# Designing a minibinder against an ATP-dependent DNA helicase

The target was an ATP-dependent DNA helicase from Actinomycetes, possibly a single domain of it.

Target sequence: MRKELTEILELVVADLGGAVREGQNRMVEETATALEDSSHLLIQAGTGTGKSIGYLVPLMEWSVRTGQRAAVSTATLALQRQIVGQDAPRVARAVSAVTGHEPHIALLKGWNNYVCLRKVHGGYPEDDALVSRAEGEYGASATGEEVMRLREWAAETETGDRDDLVPGVSERAWRQVSLSKPECVGVKCPLREVCFPVRARTEAAEADIVITNHAMLGVP

Starting binder: DERYDLIIEKFKEFIKEFDFENMPIVFLFDGEDKEEFEEIKNIYKELFDDDDDEFEVIDFDDE

A model of the two together, with the target as the first chain:
Amino acid sequence: MRKELTEILELVVADLGGAVREGQNRMVEETATALEDSSHLLIQAGTGTGKSIGYLVPLMEWSVRTGQRAAVSTATLALQRQIVGQDAPRVARAVSAVTGHEPHIALLKGWNNYVCLRKVHGGYPEDDALVSRAEGEYGASATGEEVMRLREWAAETETGDRDDLVPGVSERAWRQVSLSKPECVGVKCPLREVCFPVRARTEAAEADIVITNHAMLGVP
Amino acid sequence: DERYDLIIEKFKEFIKEFDFENMPIVFLFDGEDKEEFEEIKNIYKELFDDDDDEFEVIDFDDE
């Protein structure tokens, strides 16, 4: 195992208050070898910081050493939150401390996972049937209340990411404020400079590691 | 069956949009359902048809 990987792993584990386990050394070594030998990896690992650092350490070190980029797709939102919120930032700092280069990480999801600000503000055409249903729902339904809450949230959110919305909303309500990419007017949109999926894509294009979730797979 | 076709179509669109075909993709699975993991492996084998692109499978939950 390369000295840099050993040093990075030791720093990460020490920061967590523990010591390196033999299983973690094996994970780091297997993942590092796979990155050199293959274009793609399928990794089965349970949740927990001890397992995620086993593949994050070699991945992030590899990226800064080679100048290459990688995508990481998580099967569950829980794993994604753990990686993005805790594990990846911790590993990135350790990689920076050992190598002098800090990997940049960005989260990117499918287009319809972000609120569409133009649709929230009524910028897409609606027919009379759609307007009639929306008015009924606003006045008396749980869906109407969810849409009103979404309008307020859209003005306050930093990410526009549906998965940051607490409490969540029904699919019916979310469809009222979101679009797929083919449905979007694209460069003609007057809100493009503040558009959440556009910003997320710009940030992902600049990152060394792009983290996404099950939206690509559609698997439960 | 129709769900499988939809998953493949969305995955191909996402890969093309971000040029992921030219970089490693690490697919992380934290489920305990081995049948689901095997289905996902088969889906990805069908999506990648390049002699230079090989999948390596690492199971850290195996004994």
């Amino acid at each position: 195992m390369r000295k840099e990987l050993t040093e990075i792993l030791e720093l990460v584990v020490a920061d967590l208050g523990g010591a390196v386990r033999e299983g973690q050394n094996r994970m780091v070594e297997e993942t590092a070898t796979a990155l050199e030998d293959s274009s793609h990896l399928l990794i089965q690992a349970g949740t927990g910081t001890g397992k995620s650092i086993g593949y994050l350490v070699p991945l992030m070190e590899w990226s800064v050493r080679t100048g290459q980029r990688a995508a990481v797709s998580t099967a569950t939102l829980a794993l994604q939150r753990q990686i993005v919120g805790q594990d990846a930032p911790r590993v990135a700092r350790a990689v920076s401390a050992v190598t002098g280069h800090e990997p940049h990480i960005a989260l990117l999801k499918g287009w319809n996972n972000y609120v569409c600000l133009r649709k929230v503000h009524g910028g897409y055409p609606e027919d009379d049937a759609l307007v009639s249903r929306a008015e009924g729902e606003y006045g008396a339904s749980a869906t109407g209340e969810e849409v009103m809450r979404l309008r307020e949230w859209a003005a306050e959110t930093e990410t526009g990411d549906r998965d940051d919305l607490v409490p969540g909303v029904s699919e019916r309500a979310w469809r009222q404020v979101s679009l797929s990419k083919p449905e979007c007017v694209g460069v003609k949109c007057p809100l493009r400079e503040v558009c959440f999926p556009v910003r997320a894509r710009t940030e992902a294009a600049e990152a060394d590691i792009v983290i996404t979730n099950h939206a690509m797979l559609g698997v439960p | 069956d129709e769900r499988y076709d939809l998953i493949i179509e969305k995955f191909k669109e996402f890969i093309k949009e971000f040029d992921f075909e030219n970089m490693p993709i690490v697919f992380l699975f934290d489920g305990e359902d081995k049948e689901e993991f095997e289905e996902i492996k088969n889906i990805y084998k069908e999506l990648f048809d390049d002699d230079d692109d090989e999948f390596e499978v690492i199971d850290f939950d195996d004994e």

All structures and binding effects described here were predicted by computation, and none was measured experimentally.

## The binder's loops and strands

Engineered into the starting design, E63D was predicted to preserve binding. The binder's C-terminal residue made no lasting contact with the target as either glutamate or aspartate, so shortening it had little to disturb. The starting design remained the current lead.

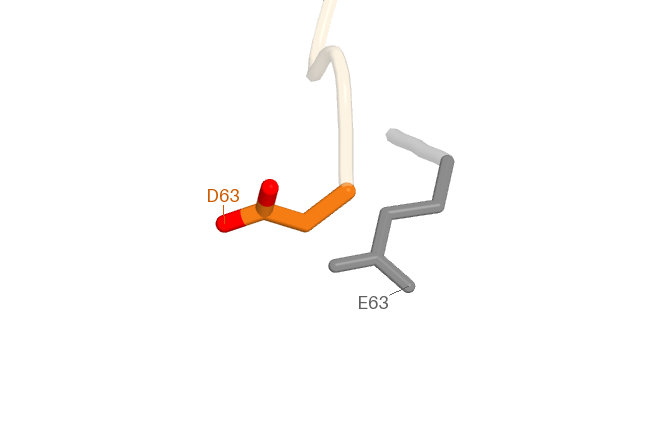
E63D is shown with the old side chain in gray and the new in orange, and no target residue (otherwise blue) is near enough to appear. Throughout, dashed lines are the polar contacts of just the one model drawn; the discussion ignores those that don't recur across predictions.

For this binder, F20E was binding-neutral in the prediction. Phe20, in the loop before the first strand, had rested against target Ala71 and Val210, whereas the glutamate formed a salt bridge with target Arg69. The ion pair may have compensated for the lost hydrophobic contact. The change was not kept.

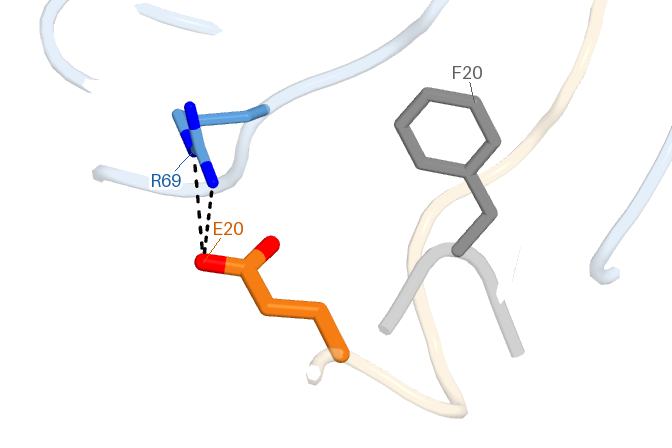
F20E is shown beside target Arg69, with the old binder superimposed on the new pose.

Modelling placed L28F+E54K level with the current lead, which stayed unchanged. In the binder's first strand, Phe28 still reached target Tyr55 and Leu79 but exchanged Ile43, Val72 and Thr74 for Ala45 and Lys51, and lost a backbone hydrogen bond to Ala75. In its second strand, Lys54 kept the backbone pairing with target His40 and added hydrogen bonds to Asp37 and Ser39. Either both changes were tolerated or their effects cancelled.

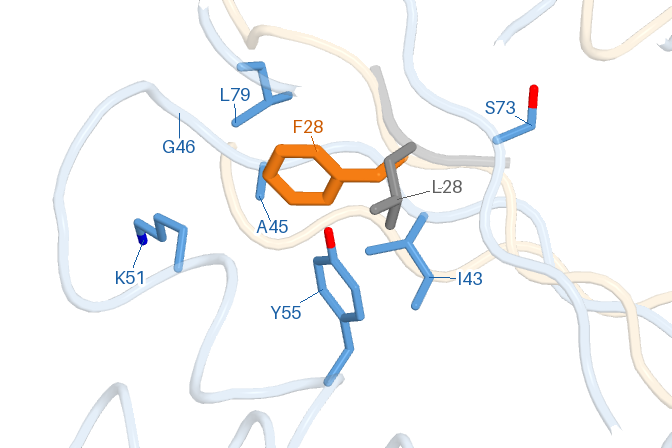
L28F is shown among target Ile43, Ala45, Lys51, Tyr55 and Leu79.

As a result of F55L+D59E, predicted affinity rose, and this variant became the current lead. Both positions lay in the binder's second strand. Leu55 retained the phenylalanine's contacts with target His40 and Leu42 and added Leu41, while Glu59 only grazed target Gln44, against which the aspartate had packed. Nearby, binder Phe60 shifted from target Glu30 and Ile43 toward Gly23 and Gln24. Leucine may have fitted the target's strand better than a rigid ring, although neither change was tried alone here.

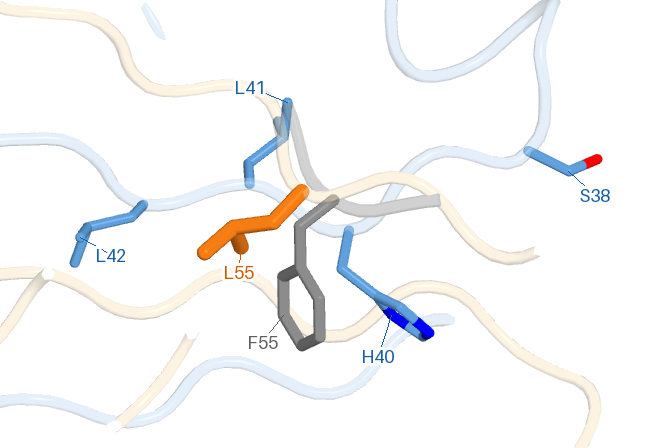
F55L is shown with target Ser38, His40, Leu41 and Leu42.

## Around target Arg201 and Gln44

Introduced into the current lead, E17W+F37Q+D53S loosened predicted binding sharply and was discarded. Glu17, just after the binder's first helix, had formed a salt bridge with target Arg201. Tryptophan gave that up and spread over target Leu108, Gly110, Trp111, Pro197 and Arg201. In the binder's second helix, Gln37 still touched target Leu42 but hydrogen-bonded to Gln44 where the ring had packed, and in the following loop Ser53 lost the aspartate's hold on target His40. The tryptophan's broader footprint apparently could not make up for these losses.

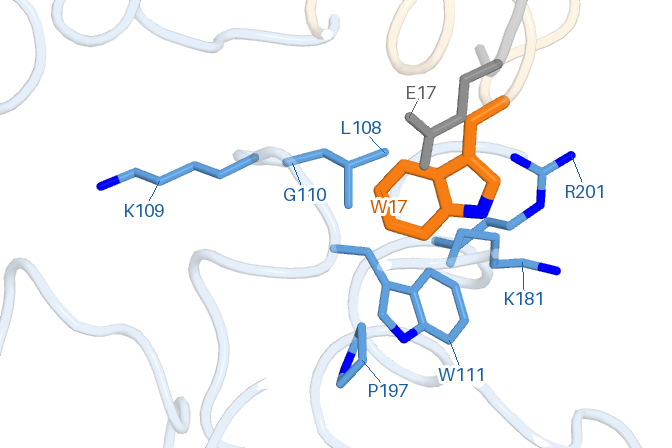
E17W is shown with target Leu108, Trp111, Lys181, Pro197 and Arg201.

E17Y+E32L+F37Q hindered modelled binding and was also dropped. Binder Tyr17 lay against target Arg201 without the salt bridge. Leu32, in a binder loop, gained contacts with target Leu42 and Gln44, while binder Gln37 left Leu42 and scarcely reached Gln44. This variant and the previous one both removed the charge at 17 and the ring at 37, and both lost the hydrogen bond from binder Asp30 to target Thr76, so the cause could not be narrowed to one position.

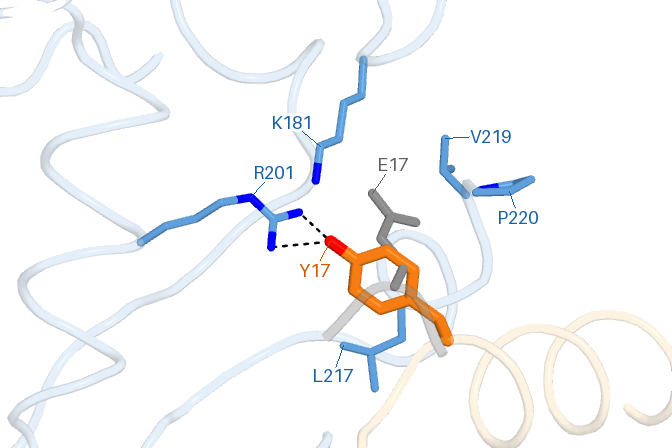
E17Y is shown with target Lys181, Arg201, Leu217, Val219 and Pro220, the old binder being overlaid on the new pose.

## The strand pairing and its flanking loops

The prediction for F20Y+F27H+F60Y fell below the current lead, and the variant was set aside. Binder Tyr20 had no stable contact where phenylalanine had met target Ala71 and Val210. His27 preserved the first binder strand's backbone pairing but lost target Leu42 and Leu217. Binder Tyr60 kept most of its neighbors and hydrogen-bonded to the backbone of target Gln24. All three rings had become more polar, and reduced hydrophobic packing at 20 and 27 was a plausible cost.

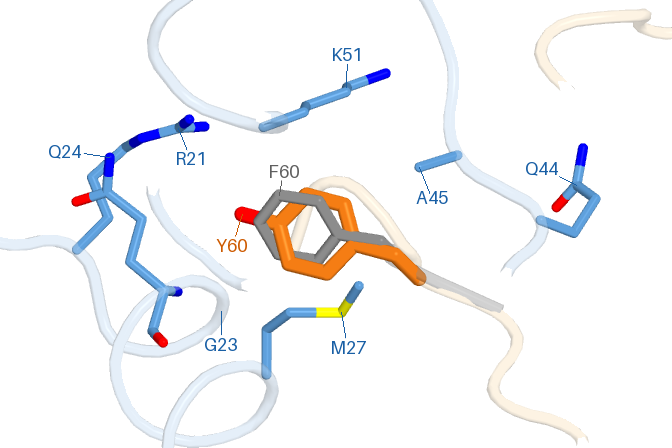
F60Y is shown among target Gly23, Gln24, Met27, Gln44, Ala45 and Lys51.

With I25T+F29Y+E59L, computed affinity was neither gained nor lost, and the current lead stood. Binder Thr25 kept its backbone hydrogen bonds but stopped packing against target His40, while binder Tyr29 and Leu59 both settled against target Gln44. Positions 25 and 29 paired with the target through their main chain, which may explain their tolerance.

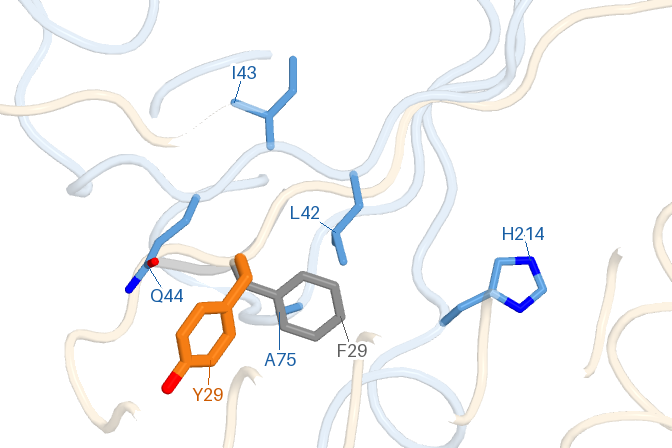
F29Y is shown with target Leu42, Ile43, Gln44, Ala75 and His214.

Built into the current lead, E63D again left expected binding unchanged and was not retained. The glutamate had brushed target Glu22, Gly23 and Arg26, and the aspartate made a backbone hydrogen bond to target Arg21. One such bond at a presumably mobile chain end was probably worth little.

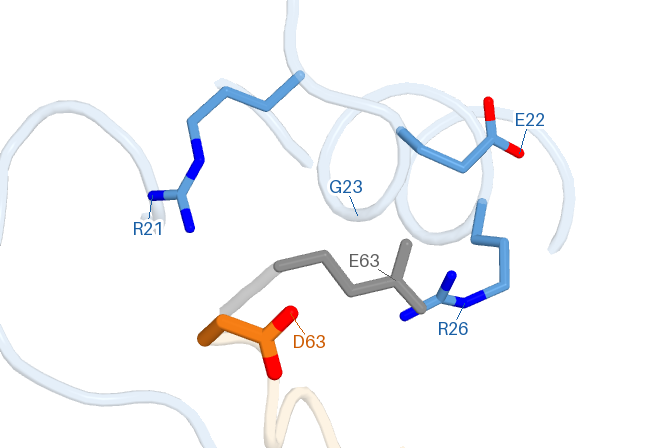
E63D is shown near target Arg21, Glu22, Gly23 and Arg26.

For this binder, D30E helped predicted binding and was carried forward. In the loop after the first strand, Asp30 had touched target Thr47, Thr76 and Leu79 and hydrogen-bonded to Thr76. Glutamate left Thr47, kept the rest and added hydrogen bonds to the backbone of target Ala75 and Thr76. Its extra methylene probably brought the carboxylate within reach of that loop's main chain. The gain came even though binder Leu28 lost contact with target Ile43 and Thr74 and its own bond to Ala75.

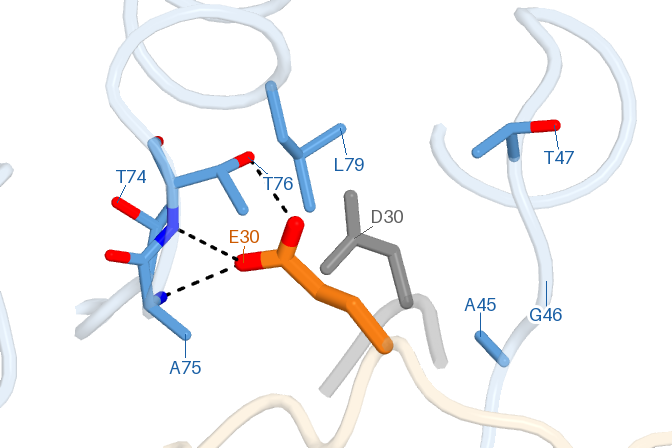
D30E is shown with target Thr47, Thr74, Ala75, Thr76 and Leu79.

## The binder's first helix, second strand and tail

Modelling put F14S+F29Y+E56T above the current lead, which it replaced. In the binder's first helix, Ser14 kept target Leu217 but lost Met216, and nearby binder Phe18 gained target Ala204 and Ala205. Binder Tyr29 stayed against target Gln44 but lost a backbone bond to Ala45. Thr56 preserved the second binder strand's pairing and added hydrogen bonds to target Ser39. Threonine suits strands, and it also removed a negative charge near target Asp37, but the benefit could not be assigned to any one change.

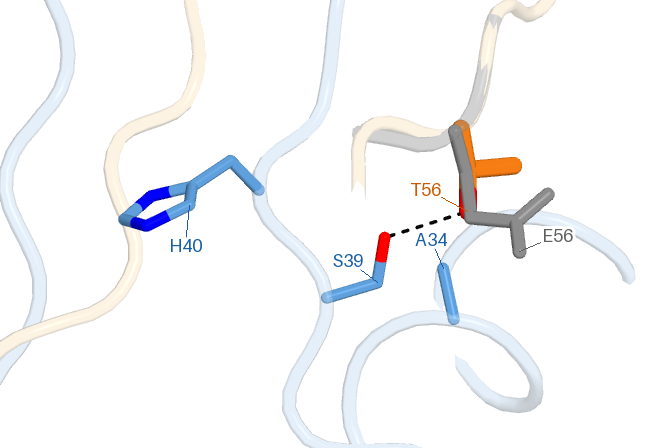
E56T is shown with target Ala34, Ser39 and His40.

D61V brought neither gain nor loss of predicted affinity and was not adopted. Asp61, in the binder's tail, had only skimmed target Gly23 and Arg26. Valine hydrogen-bonded to Arg26 through its backbone, and its hydrophobic side chain found no steady partner.

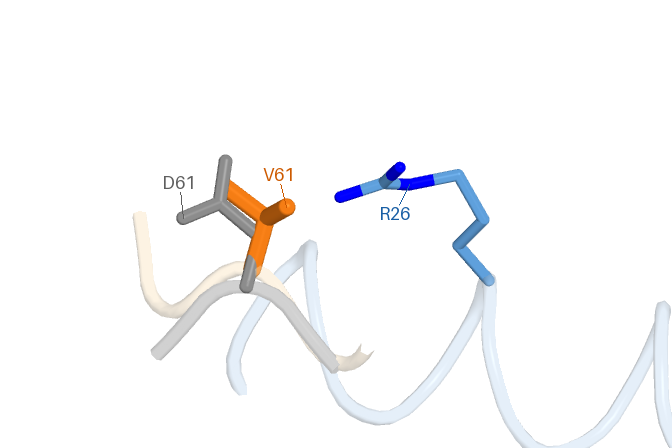
D61V is shown beside target Arg26.

Engineered into the current lead, T56V preserved modelled binding, and threonine was retained. Valine has nearly the same shape without the hydroxyl. It kept the contact with target Ala34 and the backbone pairing with His40 and Leu42, and simply leaned on Ser39. The hydrogen bonds to Ser39 therefore seemed dispensable. If position 56 had contributed to the earlier gain, branching or loss of charge was the likelier reason.

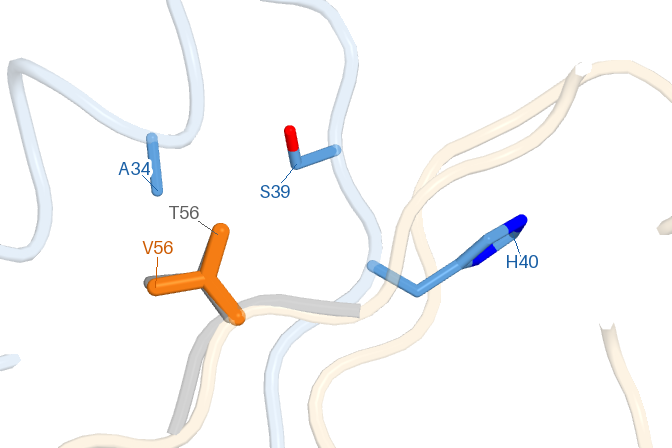
T56V is shown against target Ala34, Ser39 and His40.

K16E+E17D+I58G was predicted to hinder binding and was rejected. Position 16, in the binder's first helix, had no persistent contact before or after. Binder Asp17 lost the glutamate's packing but formed salt bridges with both target Lys181 and Arg201. Binder Gly58 kept its backbone bonds but gave up all the isoleucine's packing against Met27, Glu30 and Thr31 of the target helix. That loss, with glycine's poor strand propensity, was the most plausible explanation, though it was not tested alone.

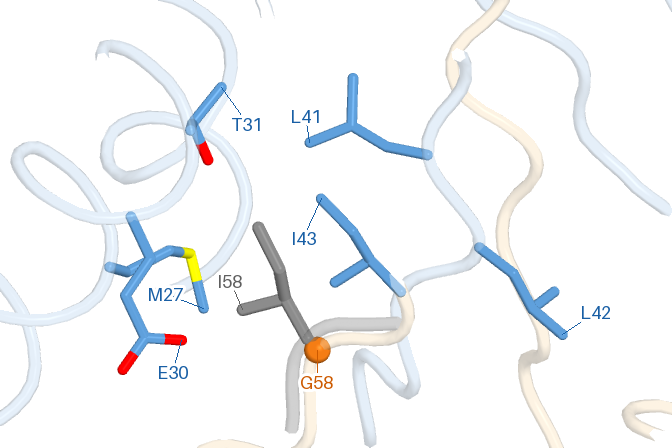
I58G is shown with target Met27, Glu30, Thr31, Leu41, Leu42 and Ile43.

The prediction for E59D came out level with the current lead, so glutamate stayed. It had made only glancing contact with target Arg26 and Gln44, and aspartate formed a backbone hydrogen bond to Arg26. Because this restored the starting residue at no evident cost, it suggested that F55L had mattered more in the earlier pair, although the surrounding sequence had since changed.

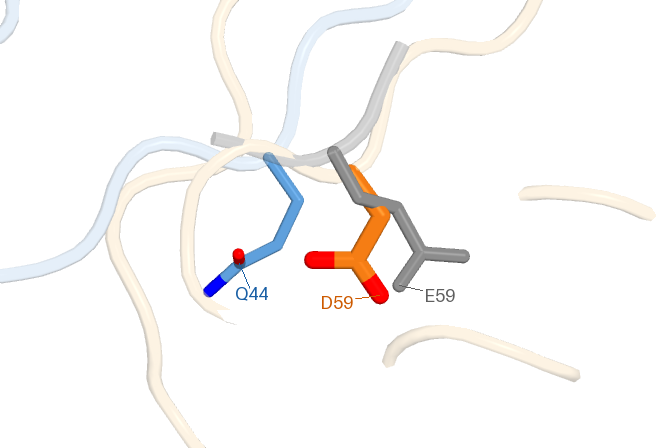
E59D is shown beside target Gln44.

## The interface as a whole

The best design carried F14S+F29Y+D30E+F55L+E56T+D59E. It was predicted to bind far better than the starting design, with a confidently modelled interface.

Final binder: DERYDLIIEKFKESIKEFDFENMPIVFLYEGEDKEEFEEIKNIYKELFDDDDDELTVIEFDDE

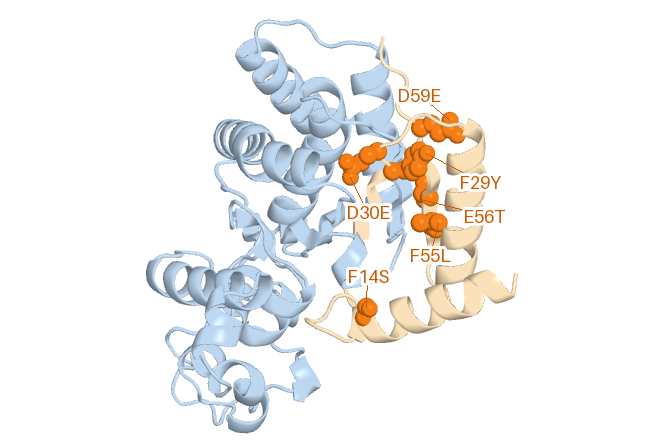
The final complex is shown with the target in pale blue, the binder in pale orange and the side chains that differ from the start as orange spheres.

The predictions favored a binder built on two strands, with residues 24 to 29 pairing between the target strands around Leu41 and Ala71, and residues 54 to 60 pairing along target His40 to Gln44. Hydrophobic binder side chains filled in around this framework, notably Phe20, Val26, Phe27, Leu28, Phe37, Leu55, Ile58 and Phe60. The clearest single preference was for glutamate at binder position 30, reaching target Ala75 and Thr76. An acidic residue at 17 facing target Arg201, leucine at 55 and a small, branched, uncharged residue at 56 also appeared favorable, while 59, 61 and 63 were indifferent to the changes tried.

The predictions argued against an aromatic residue at binder position 17, polar replacements for Phe27 or Phe37, and glycine at 58, although each of these warnings came from variants carrying several changes.